# A nanobody against D-beta-hydroxybutyrate dehydrogenase

A histidine, two residues along from a phenylalanine in a surface loop, marked this site on D-beta-hydroxybutyrate dehydrogenase from Planctomycetia. Helices and other loops around it offered a nanobody a mixture of nonpolar and polar side chains. All structures and outcomes here were computed, so each comparison reflects a modelled interface and no laboratory measurement.

Target sequence: MLLQKTALITGAASGIGAEIAKTLYNDGCHIVIADLNEPEFLAELSNSSQKISYIPTDLSDQTDCQALVDRAIQEFGAVDILVNNAGFQHISSVEDFPESVWEKMMQVMLTAPFLLTKHVFPGMKRKQWGRIINMGSIHSHVASLNKAGYTAAKHGLVGLTKSIALEGGPYQITANVVCPAYVRTPLVEKQIESQAEALGISSEEVESQVFLKASATGKIIEPVEVAEIVRYLCSDLAKSVTGACWTIDGGWTAQ

Starting nanobody: EVQLVESGGGLVQAGGSLRLSCAASGFTLSDYENDWYRQAPGKQRVVVASIFEGGYLWYSNSVKGRFTISRDNAKNTVYLQMNSLKPEDTAVYYCAAGSSIDADGDYISYWGQGTQVTVSS

Computed backbone of the complex, before any changes:
Amino acid sequence: MLLQKTALITGAASGIGAEIAKTLYNDGCHIVIADLNEPEFLAELSNSSQKISYIPTDLSDQTDCQALVDRAIQEFGAVDILVNNAGFQHISSVEDFPESVWEKMMQVMLTAPFLLTKHVFPGMKRKQWGRIINMGSIHSHVASLNKAGYTAAKHGLVGLTKSIALEGGPYQITANVVCPAYVRTPLVEKQIESQAEALGISSEEVESQVFLKASATGKIIEPVEVAEIVRYLCSDLAKSVTGACWTIDGGWTAQ
Amino acid sequence: EVQLVESGGGLVQAGGSLRLSCAASGFTLSDYENDWYRQAPGKQRVVVASIFEGGYLWYSNSVKGRFTISRDNAKNTVYLQMNSLKPEDTAVYYCAAGSSIDADGDYISYWGQGTQVTVSS
Repeated sequence: MLLQKTALITGAASGIGAEIAKTLYNDGCHIVIADLNEPEFLAELSNSSQKISYIPTDLSDQTDCQALVDRAIQEFGAVDILVNNAGFQHISSVEDFPESVWEKMMQVMLTAPFLLTKHVFPGMKRKQWGRIINMGSIHSHVASLNKAGYTAAKHGLVGLTKSIALEGGPYQITANVVCPAYVRTPLVEKQIESQAEALGISSEEVESQVFLKASATGKIIEPVEVAEIVRYLCSDLAKSVTGACWTIDGGWTAQ
Repeated sequence: EVQLVESGGGLVQAGGSLRLSCAASGFTLSDYENDWYRQAPGKQRVVVASIFEGGYLWYSNSVKGRFTISRDNAKNTVYLQMNSLKPEDTAVYYCAAGSSIDADGDYISYWGQGTQVTVSS
């Protein structure tokens, strides 16, 4: 039970971030959603004993990163849990990868997690409690063709997390990376449908042939599976779990 | 059948404005990265504006502050509003949609046929 903790979650208007937000909310947290887009689910979760708030945030803007934490502290008094989930993909060969797209990816997926951590850390130290969850990927461990920017940022998060874990340990602050493969988000579902139509095959065949080639379990990961790992890592039973990479990839990276 | 169709190009005087449109059929634009590229005579095709997954916007330094990319999901159309046009903006402008799959898999990319923009002094 995470009763009355405040969780700040980036990229939480949809997808994995939204499921994490809902899971922590149902476990007793106040929730701050940081996203470019307003979440549609806010109205579904309103109740009188817990708060859920949306702060429009551009994580590629370093001023926005500081303002986000300041507003969360002003509204909720603390940030006890930080989940860095915002990100995006750009696919390009190395030689054709636009440099300013690379820089934007680093800003959103690596620099912003650092900045948000920098700003929440003093409060966590004063309270002698904190949880930092960085959303990685299988691309925190391995690579794929034409994904250099994403892979670099997701590998970089592992190093950042290890440093944060060592500095936070004396203050009962843990920091961990969660590394999923494909998760059944609305975006992934729409891609399955689009490819099924383009290829003239069933959605099940798209899943097996495109999304699950390297999966030993043969099933796309459900968002709740990822959210439950995050919930565990935030719990008091995870106080000795820090600096870790938690892979949930159907066996992809075991080979 | 998958199609991207650009429109809105033409001849305009320096300092003027144009709005390019790119209508998609056969797939949903919001499921993809949406890009505007341009190719000046004798030059390589380069990206000038993008909408990434999650709504993040990006502009090249050559157009930042002058161009605005946007998308109307109801019309399945992406736009490029081009203000304060300069002769060096003269190019064929292409709409593109790139698939971003978060695992090792196939990349799908769709291109429009292009629309000419000519900026006279």

Numbering runs sequentially along each chain, without an antibody scheme. At the start, binder E33 in CDR1 hydrogen-bonded to that histidine, target H90, while F52 in CDR2 lay against target F88, H90 and V101. From CDR3, I101 reached target Y182 and F211. Each mutant was made from the working design, the best sequence up to that point.

## CDR1 and CDR2 around the histidine loop

The substitution W58D, in CDR2, gave a large predicted gain in affinity. The tryptophan had hydrogen-bonded to target S100 and rested against both it and target V101, and the aspartate did the same, so the contacts did not explain the difference. A small acid may have suited this partly polar helix surface, with target K104 nearby, although no salt bridge to it was seen. W58D entered the working design.

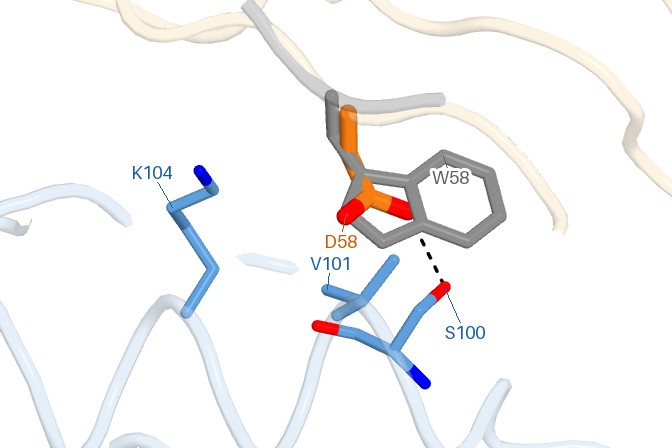
W58D beside target S100, V101 and K104, with the old side chain in gray, the new one in orange and target residues in blue. Each close-up shows one of several predicted models, with close polar atoms joined by dashes; the discussion ignores those that don't recur across predictions.

With E33H, in CDR1, predicted affinity was much lower. The glutamate's hydrogen bond to target H90 disappeared, and the histidine only grazed target Q89 and H90. Presumably the ring could not reproduce the reach and geometry of the carboxylate. A new bond from binder D58 to the backbone of target V101 did not compensate, and E33 stayed.

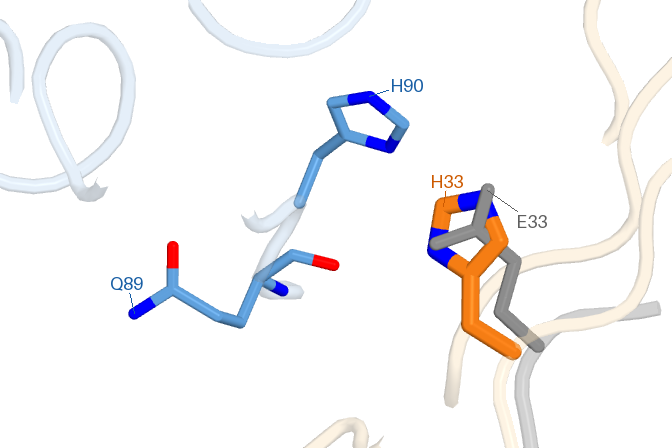
E33H with target Q89 and H90.

Pairing D31G in CDR1 with I108P in CDR3 made the modelled interaction far weaker. Glycine preserved the backbone hydrogen bond to target Q191 but gave up the aspartate's packing against target L187 and K190. Proline lost the isoleucine's contact with target Q195. Although binder E53 gained contact with target F88, both substitutions had stripped packing from the same helical stretch, and either could have been responsible.

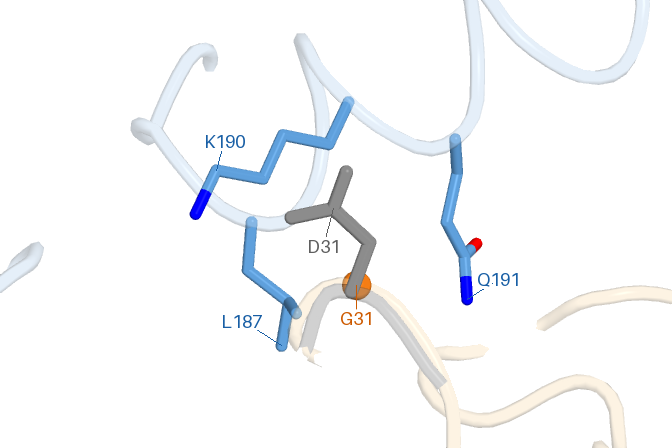
D31G near target L187, K190 and Q191.

D31M on its own produced a large predicted loss. The nanobody shifted, and the methionine settled on target I91, with none of the aspartate's contacts to target L187, K190 and Q191. Binder E53 also left target L187, and binder I101 left target Y182. The short acidic side chain therefore seemed to help hold the nanobody in register, and it was retained.

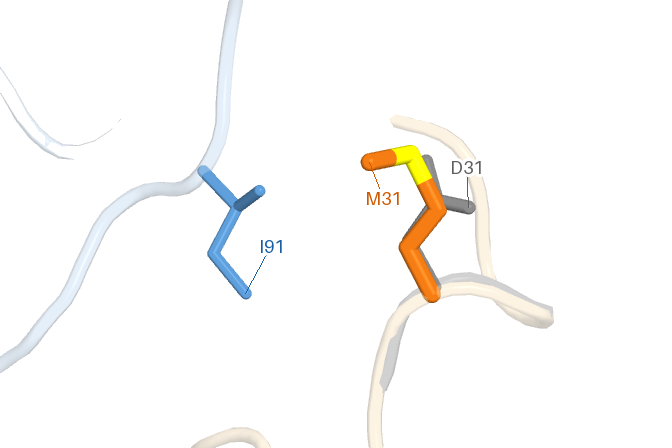
D31M and target I91, with the old binder laid onto the new pose.

The mutant carrying F52T in CDR2 and Y110I in CDR3 had far lower predicted affinity. It could not be placed reliably on the target, so its contacts were unknown. Beforehand, F52 had covered target F88, H90 and V101, whereas Y110 had only brushed target A198. Loss of the phenyl ring, which threonine is too small to replace, was the likelier cause, though it was not tested alone.

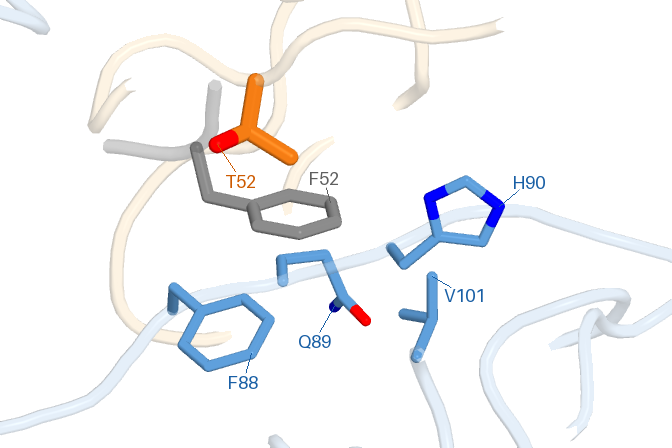
F52T with target F88, Q89, H90 and V101.

## CDR3 and the surface around target Y182

The binder substitution S100E, in CDR3, left predicted affinity essentially unchanged. The serine had made only glancing contact with target Q89 and Q191. Glutamate packed against target I91, formed a salt bridge with K147, hydrogen-bonded to Y182 and bonded through its backbone to Q195. Binder D102 and G105 gained contacts too.

However, binder I101 came away from target Y182 and Q191, and binder D31 lost its backbone bond to Q191. The new interactions apparently just paid for those displaced, and the serine was kept.

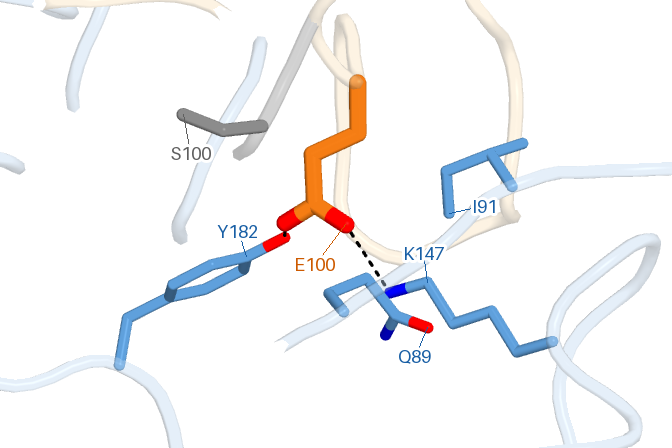
Binder S100E among target Q89, I91, K147 and Y182, with the old binder superimposed on the new pose.

Together, A103V and Y107R in CDR3 made the modelled interaction stronger. Valine brought its branched nonpolar side chain against target V210, while arginine maintained the tyrosine's contact with target I91. The loop also exchanged backbone hydrogen bonds: those from binder positions 102 and 103 to target Y182 went, and new ones joined binder I101 to target Q195 and binder G105 to target N146. Added hydrophobic contact and a reseated loop were plausible reasons, but neither substitution could be credited separately. Both were carried forward alongside W58D.

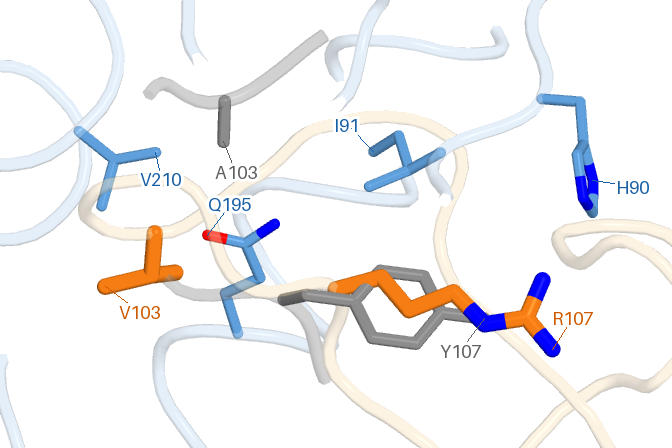
A103V and Y107R with target H90, I91, Q195 and V210, the old binder overlaid on the new pose.

Combining the reversion D58W with I101A in CDR3 brought a large predicted loss. Isoleucine had packed against target Y182, Q191 and F211, but alanine reached only Q191 and lacked the backbone bond to Q195. Tryptophan made the same contacts as the aspartate. Elsewhere, binder framework residue V47 left target P98, and binder D104 lost its salt bridge to target K213. Both substitutions probably cost something, since one undid an earlier gain and the other withdrew from two aromatic rings.

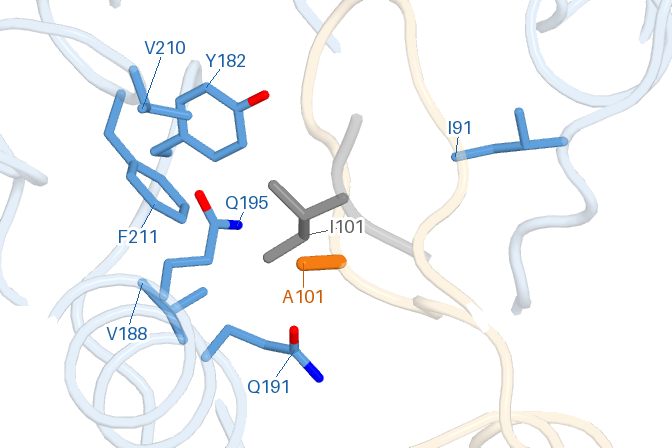
I101A facing target Y182, Q191, Q195 and F211.

With E53F in CDR2 plus I101Y, predicted affinity fell steeply. Phenylalanine lay on target L187, as the glutamate had. Tyrosine kept target Y182 and Q191 and added L187 and V188, but lost F211 and the backbone bond to Q195. Binder G105 and I108 also lost their holds on target N146 and Q195, although binder R107 gained a bond to the backbone of target I91. The bulkier ring at 101 may have displaced CDR3, but a cost from E53F could not be excluded.

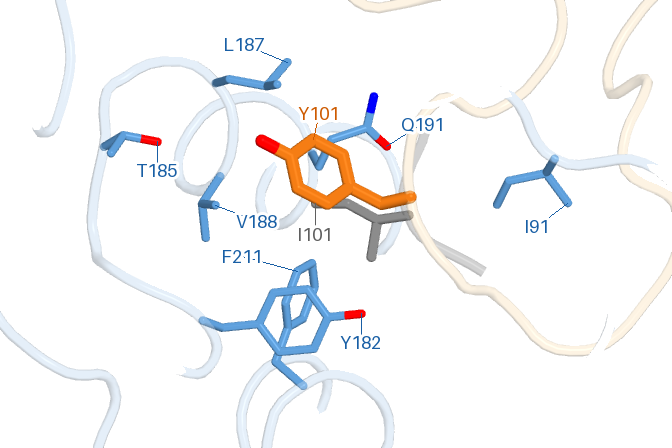
I101Y among target Y182, L187, V188, Q191 and F211.

The neighbouring CDR3 substitutions S99D and S100D weakened the modelled interaction. Both serines had only skimmed the target. Binder D99 now hydrogen-bonded to target Q195, while D100 remained loosely engaged. The backbone at binder positions 102 and 103 bonded to target Y182 again, but binder I101 lost its bond to Q195 and D102 its packing on target K147. Two more carboxylates in an already acidic loop may have favored a less suitable conformation, and the serines stayed.

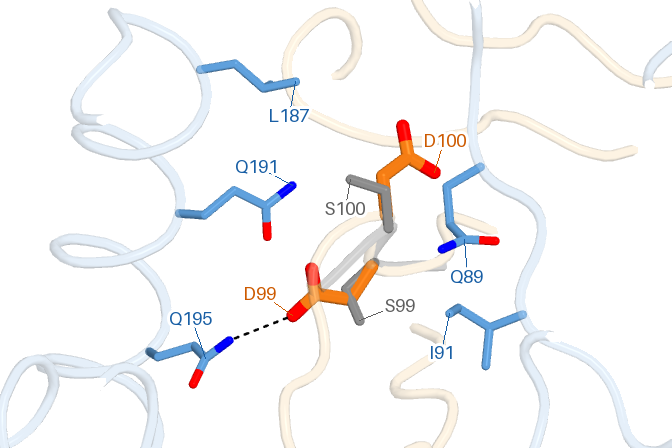
Binder S99D and S100D near target Q89, I91, Q191 and Q195.

## The histidine loop and the flanking helices

E33I in CDR1 with F52M in CDR2 gave a large predicted loss. Isoleucine, whose side chain cannot hydrogen-bond, abandoned target H90 and scarcely reached Q89. Methionine kept target F88 and V101 and added K104, but it too left H90. Binder Y32, E53 and S99 gained hydrogen bonds while other contacts lapsed. Losing both holds on the histidine seemed the likeliest explanation, though the two effects could not be separated.

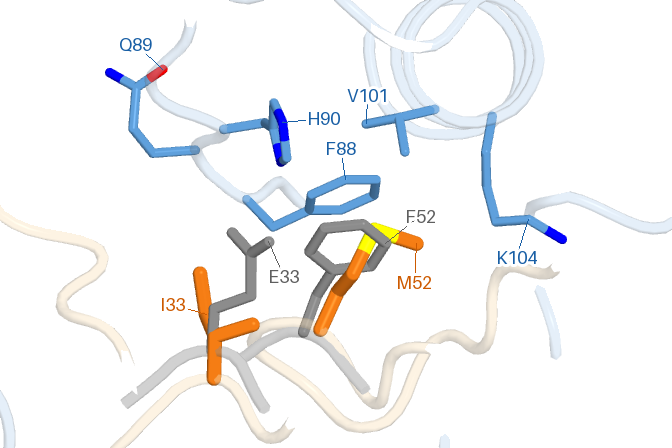
F52M and E33I with target F88, Q89, H90, V101 and K104.

As a single substitution in CDR3, I101H lowered predicted affinity. Histidine held on to target Q191 but lost Y182, F211 and the backbone bond to Q195, and binder D102 no longer lay against target K147. Read alongside the alanine and tyrosine mutants, this suggested that a branched aliphatic side chain fitted best, since none of the three replacements kept contact with F211.

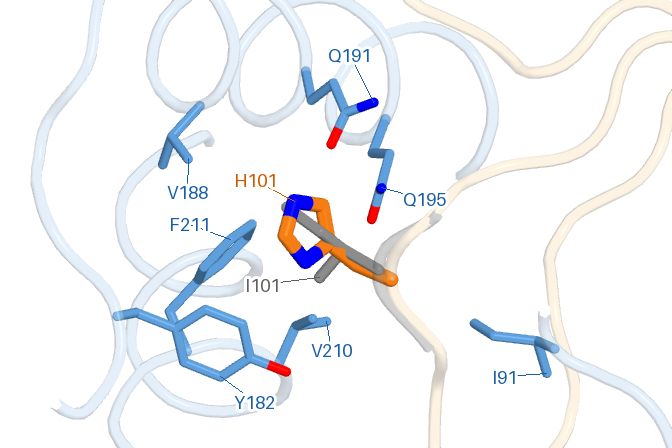
I101H near target Y182, Q191, Q195 and F211.

When D58W in CDR2 accompanied G105D in CDR3, the modelled interaction became much weaker. Tryptophan retained the contacts with target S100 and V101 and reached target P98, which binder V47 released. Aspartate at 105 lost the glycine's backbone bond to target N146 and found no stable partner, while binder I101 lost its bond to target Q195. The loop may have needed glycine's flexibility, but the reversion alone could have accounted for the loss.

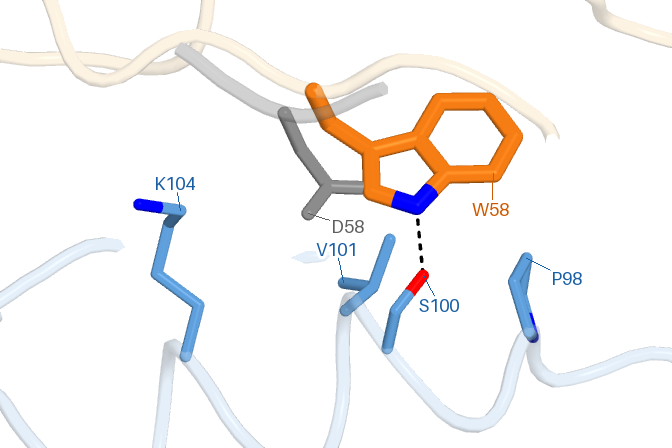
Binder D58W beside target P98, S100, V101 and K104.

For D31Y in CDR1 with Y56F in CDR2, predicted affinity was far lower. The nanobody moved, and neither new ring made lasting contact. Binder D31 had engaged target K190 and Q191. Binder Y56 had nestled against target L36, D58, F88 and V108 and hydrogen-bonded to the backbone of target L59, a bond phenylalanine lacks the hydroxyl to make. That may have mattered, but D31M had already shifted the pose unaided, so the hydroxyl's share remained unclear.

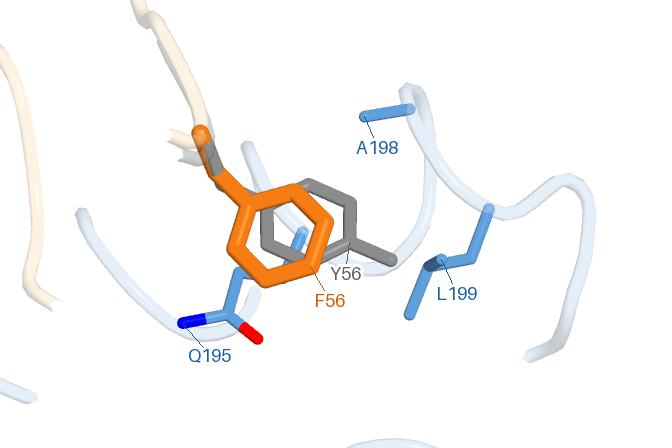
Y56F with target Q195, A198 and L199, the old binder laid onto the new pose.

## What this target wants from a binder

The best design carried W58D, A103V and Y107R. Its interface was modelled with confidence, and its predicted affinity was far higher than at the start.

Final nanobody: EVQLVESGGGLVQAGGSLRLSCAASGFTLSDYENDWYRQAPGKQRVVVASIFEGGYLDYSNSVKGRFTISRDNAKNTVYLQMNSLKPEDTAVYYCAAGSSIDVDGDRISYWGQGTQVTVSS

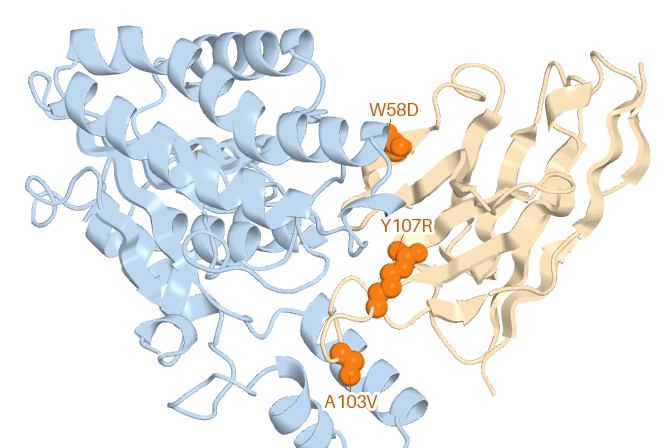
The final complex, with the target pale blue, the binder pale orange and the side chains that differ from the start as orange spheres.

The predictions favored a double grip on target H90: a hydrogen-bonding glutamate at binder position 33 and a phenylalanine at 52 that also covered target F88 and V101. They preferred aspartate at binder 31, beside target K190, and aspartate over tryptophan at binder 58. Binder Y56 looked worth keeping, though it was never changed alone.

In CDR3, they favored isoleucine at 101 against target Y182 and F211, and the pair of valine at 103 and arginine at 107 against target V210 and I91. They argued against bulky residues at binder 31, small or aromatic ones at 101 and, less certainly, extra aspartates in CDR3. New contacts brought no predicted benefit when they came at the expense of binder I101's packing or the grip on target H90.